Interviewer: The target is a bacterial monooxygenase: MITAVVRYKLPSQIDHATCREHFHKIAPNFREVTGLISKHFVWSQSGWAGGVYQWEGIEDAKAFYTGPWLDGIIQRYGMKPQIDLYEVFAVTDNTSGKVELFKETVASK

The starting antibody Fv is: VH: QVQLVQSGAEVKKPGSSVKVSCKASGYNFLNYILSWVRQAPGQGLEWIGGILVNKDRTNYNAKFQGRVTITVDKSTTTAYMELSSLRSEDTAVYFCARRDLGSESLGLLVWGQGTTVTVSS VL: DIQMTQSPSSLSASVGDRVTITCKASQSIETGVAWYQQKPGKAPKFLIYAEDYRGSGVPDRFSGSGSGTDFTLTISSLQPEDFATYFCQQDDGTRATFGQGTKLEIK

Computed backbone of the complex, before any changes:
Amino acid sequence: MITAVVRYKLPSQIDHATCREHFHKIAPNFREVTGLISKHFVWSQSGWAGGVYQWEGIEDAKAFYTGPWLDGIIQRYGMKPQIDLYEVFAVTDNTSGKVELFKETVASK
Amino acid sequence: QVQLVQSGAEVKKPGSSVKVSCKASGYNFLNYILSWVRQAPGQGLEWIGGILVNKDRTNYNAKFQGRVTITVDKSTTTAYMELSSLRSEDTAVYFCARRDLGSESLGLLVWGQGTTVTVSS
Amino acid sequence: DIQMTQSPSSLSASVGDRVTITCKASQSIETGVAWYQQKPGKAPKFLIYAEDYRGSGVPDRFSGSGSGTDFTLTISSLQPEDFATYFCQQDDGTRATFGQGTKLEIK
């Protein structure tokens, strides 16, 4: 499992309400993305926004972040996003009451 | 570059079926929905249905439910739309079009050239 | 089921004019609206999603606006190549609905 943290700086014309409305408009398009477990569409008072993604594996994450999504982000925000990928060692999920422990998976590339 | 190339024109009799193909090329394995849209002569665009390619999951316009089948052959990157029990009002140009999942748009960004289907006695 | 109603059904304009085409949803929608241009005998061409997500090669004279039920495509300075039929579309992530089209003709 991979957690991806994506951040970009909002241009001054994109305020909190505009950011929220845009995320509402696009969120349905993330349904059924291959290998995507979940995405939180996030905004910060610092003027940064982005997404926190949970991926089944690194290959699907890399393919996504190098595909059409990237061009759309650059077009809308005028910058390359910051993308950090993290290997997940454990998950505590209090809604299900489960704790998952991940042993090392052989990640290709 | 990215292309959707459709099969050639078809002339069919009422009550028969037609199967239109849509070959995708010029792109890597992206998350997408392939949609079918038709346009009768002098009319607007009508959404028929779509397929979530990575899951082989279909969604159809209720108007066509029971007469349409959308499938994909992943090995040839080709989608198919089969419309059965044809009537004269099914005479139209049939388009395939692609929406990329997880993009900043829910628009149909890439379109095939269209396939003319004529239903006549 | 959401119906999309375009107006006007046809429009005559001159090169250089500012043109607006409207699309009204039967219910409030939270997603953006897509707009397409179609010339006779051709496939539709994706123009713009929402306000300013433009397709490849689409000039910035095309812009979108609106929310809720009322949406507008604007061409800020009409060019000869812009005479075509225009369609709006909503998509909720699973189902799509097109407007009836607006034919833009040279005056």

Designer: The structures and binding effects here, however believable, are computed rather than measured.

Interviewer: With the heavy chain (HC) and light chain (LC) each numbered sequentially, what does HC L30N do in round one?

Designer: It is predicted to bind worse than the start. This CDR-H1 leucine has no lasting target contact, and asparagine only grazes target T34. LC T31 gains contact with target P28, so the contacts leave the decline unexplained.

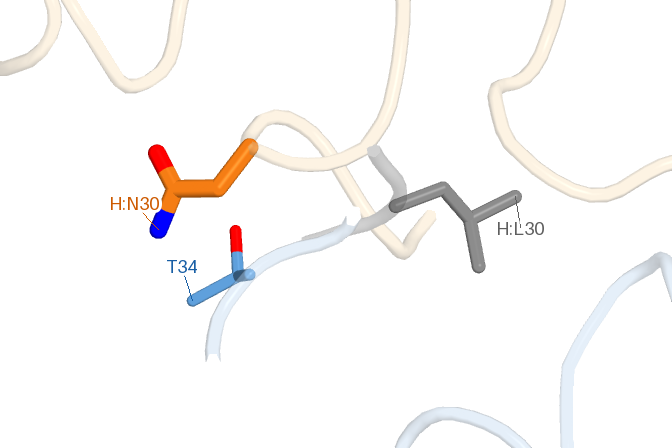
HC L30N near target T34, with the old binder overlaid on the new pose, the old side chain gray, the new one orange and target residues blue. These views use one predicted model apiece and draw its polar contacts as dashes; the discussion ignores those that don't recur across predictions.

Interviewer: And next door, HC N31D?

Designer: Predicted binding is far worse. The asparagine rests against target V33 and T34, hydrogen bonding to the latter's backbone and side chain. Aspartate yields no reliable pose, perhaps because it adds a charge and removes the amide's hydrogen bond donor.

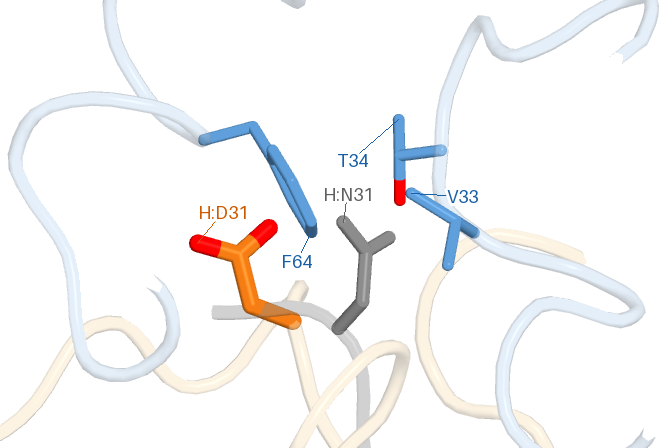
HC N31D with target V33, T34 and F64.

Interviewer: What about HC G102T, in CDR-H3?

Designer: That too is predicted to bind far worse. Glycine forms a backbone-to-backbone hydrogen bond with target N29, whereas the threonine variant cannot be placed with confidence. Such a close approach may leave no room for a side chain.

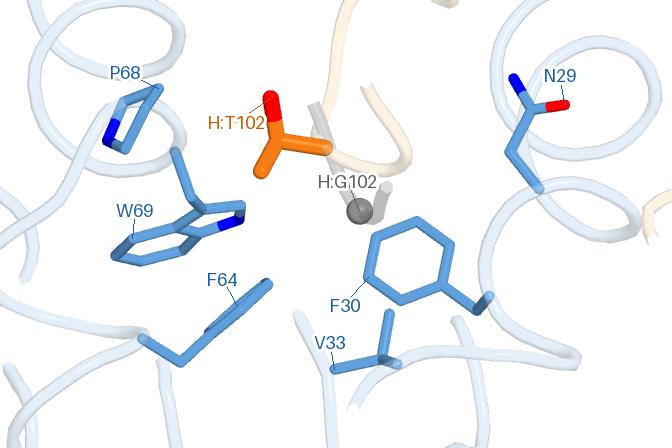
HC G102T among target N29, F30, V33 and W69.

Interviewer: How does HC G102Y compare?

Designer: Again, the design is predicted to bind far worse than the start, with no dependable pose. Small and large replacements both suffer, suggesting that the bond to target N29 needs glycine's size or backbone freedom.

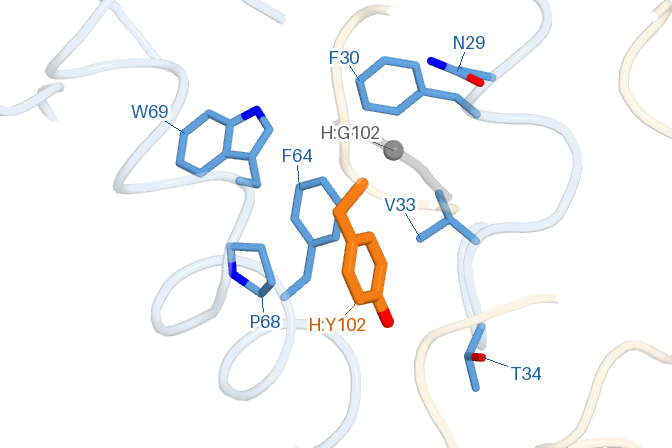
HC G102Y among target N29, F30, F64 and W69.

Interviewer: Further along that loop, what comes of HC S105V?

Designer: This swap is predicted to bind better and becomes the current lead. Valine keeps serine's backbone hydrogen bond to target N29. Elsewhere, HC L101 gains packing against target E32, HC L106 against target I26, and LC T31 against target P28, while LC Y49 loses its bond to the target K25 backbone. The branched valine may help indirectly by shaping the loop.

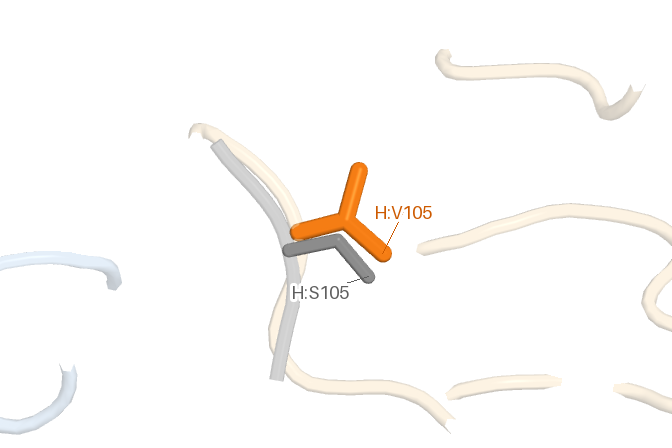
HC S105V, with no target residue near enough to draw.

Interviewer: Round six adds HC F29Y to that lead. What happens?

Designer: It is predicted to bind better, so it carries forward. In CDR-H1, phenylalanine lies against target F64 and P68, while tyrosine in this round keeps only P68. The ring is preserved and a hydroxyl added, but no new contact accounts for the gain.

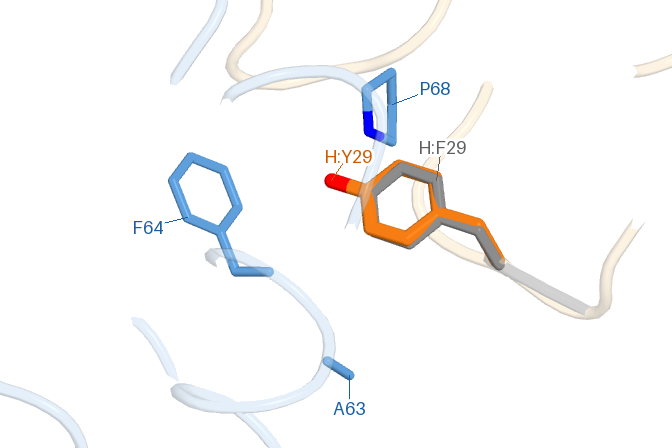
HC F29Y beside target A63, F64 and P68.

Interviewer: What does HC N54G do in CDR-H2?

Designer: The variant is predicted to bind worse than the current lead. Asparagine hydrogen bonds to target T34 and the target E32 backbone, whereas glycine merely brushes T34, probably loosening the hold on this loop. LC Y49 regains its bond to target K25, but LC Y53 loses its own to target Q75.

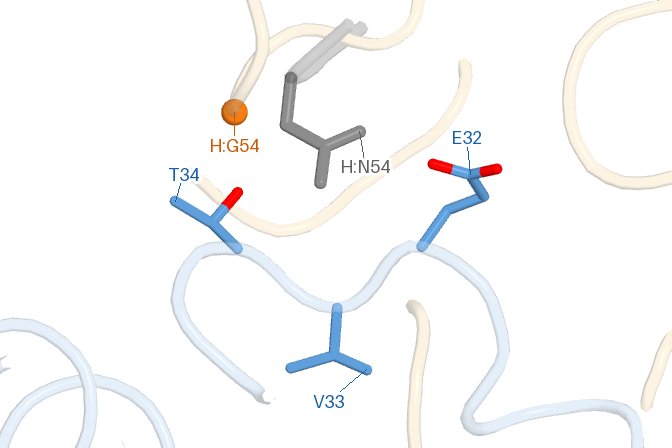
HC N54G with target E32, V33 and T34.

Interviewer: And HC S103V, back in CDR-H3?

Designer: Predicted binding is about the same, and the lead stands. The backbone bond to target N29 survives, while serine's side-chain bond to it gives way to packing against target P68. The hydrophobic gain may offset the polar loss.

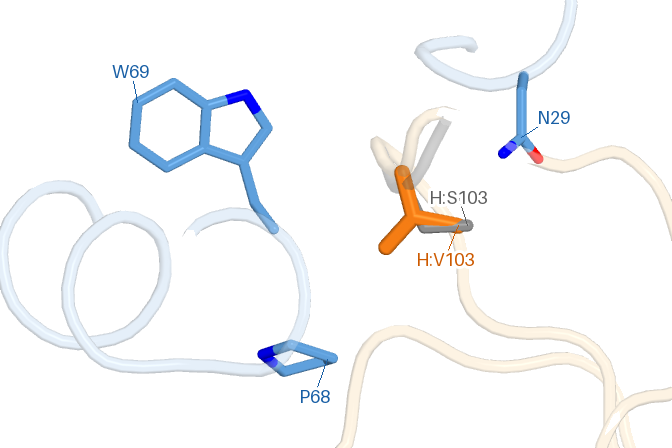
HC S103V near target N29, P68 and W69.

Interviewer: What about LC A96L, in CDR-L3?

Designer: It leaves predicted binding essentially unchanged and is not adopted in this round. Neither alanine nor the larger leucine makes sustained contact with the target.

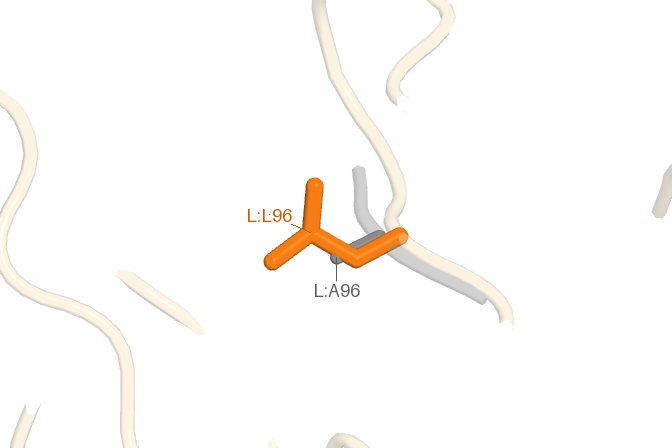
LC A96L, with no target residue within drawing range.

Interviewer: Round ten pairs HC R99Q with HC L101W. How does that fare?

Designer: The pair is predicted to bind far worse. In the lead's CDR-H3, the arginine hydrogen bonds to target N29 and the leucine nestles against target E32 and V33. The variant has no trustworthy pose. Glutamine's shorter reach or tryptophan's bulk could be responsible, but their effects cannot be separated.

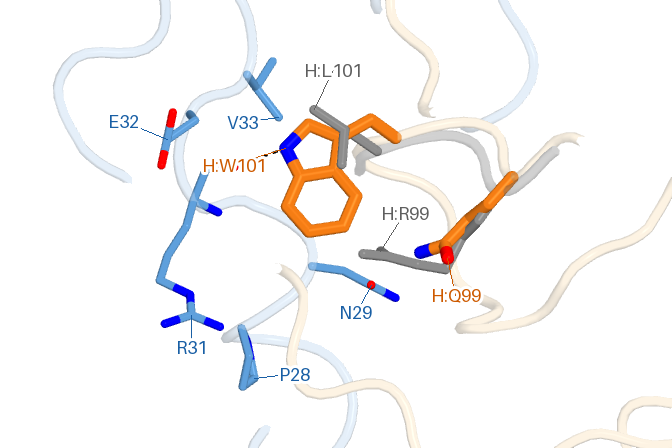
HC R99Q and HC L101W with target N29, E32 and V33.

Interviewer: What happens with HC N54F?

Designer: It is predicted to bind worse. Phenylalanine leans on target T34 but cannot make asparagine's hydrogen bonds to target E32 and T34. New packing of HC Y27 against target G67 and HC N31 against target T34 apparently falls short of compensating. Taken with glycine, this suggests that polarity matters more here than size.

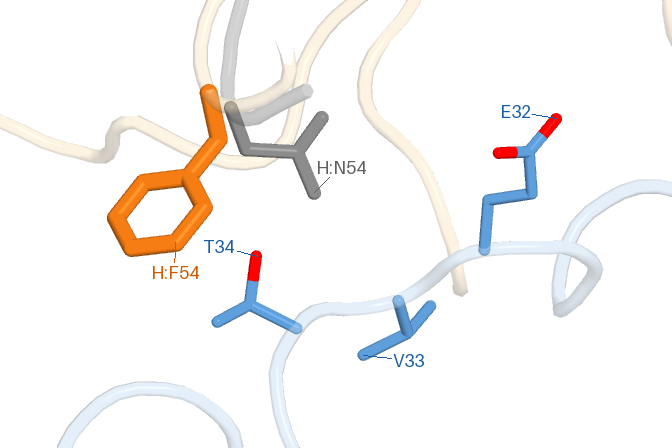
HC N54F beside target E32, V33 and T34.

Interviewer: And HC L34I together with LC A96L?

Designer: Together they are predicted to bind better, and both join the current lead. Neither position touches the target steadily, before or after, so the contacts offer no explanation. LC A96L alone was neutral, which points to the CDR-H1 isoleucine or to the combination, possibly through packing within the antibody.

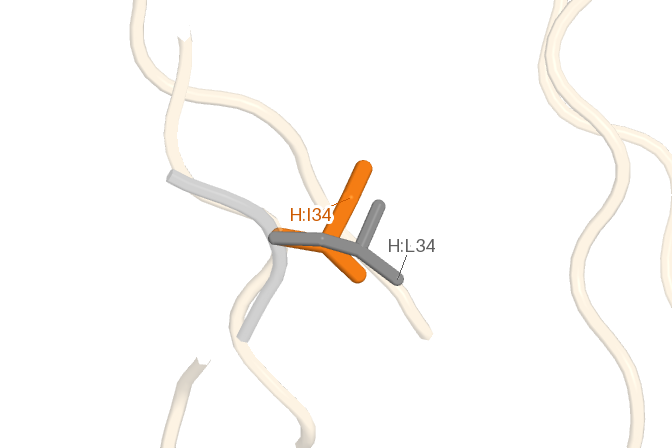
HC L34I, with no target residue close enough to show.

Interviewer: How about combining HC N54G and HC S103V?

Designer: That design is predicted to bind worse. Glycine gives up the bonds to target E32 and T34, scarcely reaching the latter. Valine meets target P68 but this time keeps none of serine's bonding to target N29. LC Y53 also loses contact with target G72 and Q75. The earlier single swaps make glycine the likelier cause.

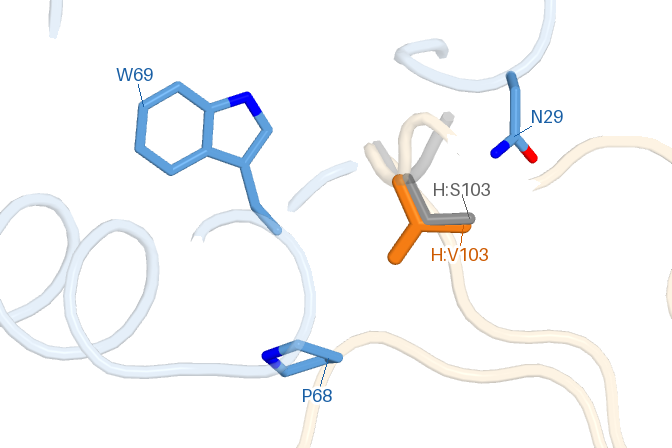
HC S103V with target N29, P68 and W69.

Interviewer: What do HC R98P and HC E104I do in CDR-H3?

Designer: Predicted binding becomes far worse. The arginine only skims target P68, and proline makes no stable contact. The glutamate hydrogen bonds to target H22 and rests on target G72 and I73. Isoleucine loses that bond while extending the packing to target H22, I26 and R76. Bonds from the HC S103 side chain to target N29 and from LC Y53 to target Q75 also vanish. Proline may distort the loop, or the glutamate's bond may matter more than added packing.

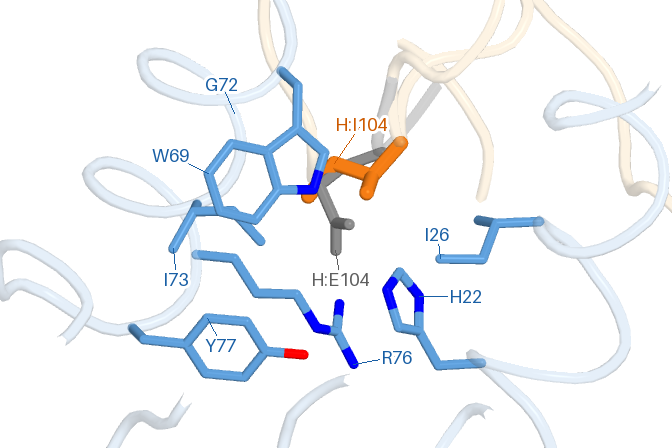
HC E104I among target H22, I26, G72, I73 and R76.

Interviewer: And HC N54G alone, on the current lead?

Designer: Once more it is predicted to bind worse. The bonds to target E32 and T34 are replaced by a faint touch on T34, and HC L101 slips off target E32. The amide seems to matter in this background too.

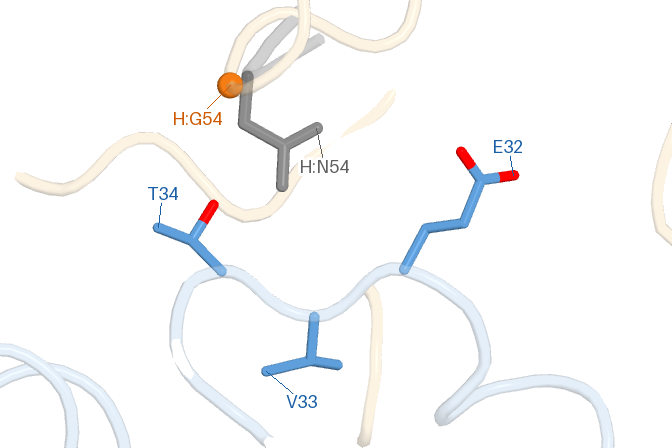
HC N54G near target E32, V33 and T34.

Interviewer: Which design comes out best overall?

Designer: The lead from round twelve, carrying HC F29Y, HC L34I, HC S105V and LC A96L. It is predicted to bind far better than the start, with a confidently modelled interface.

Its sequence is: VH: QVQLVQSGAEVKKPGSSVKVSCKASGYNYLNYIISWVRQAPGQGLEWIGGILVNKDRTNYNAKFQGRVTITVDKSTTTAYMELSSLRSEDTAVYFCARRDLGSEVLGLLVWGQGTTVTVSS VL: DIQMTQSPSSLSASVGDRVTITCKASQSIETGVAWYQQKPGKAPKFLIYAEDYRGSGVPDRFSGSGSGTDFTLTISSLQPEDFATYFCQQDDGTRLTFGQGTKLEIK

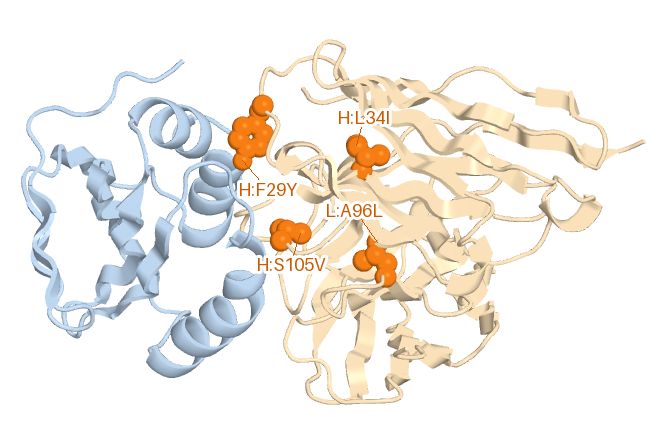
The whole final complex, with the target pale blue, the binder pale orange and side chains that differ from the start as orange spheres.

Interviewer: So what does this target want from a binder?

Designer: The predictions favor a CDR-H3 that surrounds target N29 with hydrogen bonds, largely from its backbone. That means keeping glycine at HC 102 and probably HC R99, L101 and E104, though those were changed only in paired swaps. Valine is preferred to serine at HC 105, and either serves at HC 103.

At the target loop from E32 to T34, they favor neutral amides at HC N31 and N54, beside a salt bridge from HC R57 to target E32. Tyrosine suits HC 29, against target A63 and P68. The acidic LC E51 and D52 pair with target K25 and R76 respectively, though no swap tests them.

The changes to avoid are a side chain at HC 102, an acid at HC 31, loss of hydrogen bonding at HC 54, asparagine at HC 30, and either double swap within CDR-H3. The predicted gains come from modest changes that leave the central hydrogen bonds intact.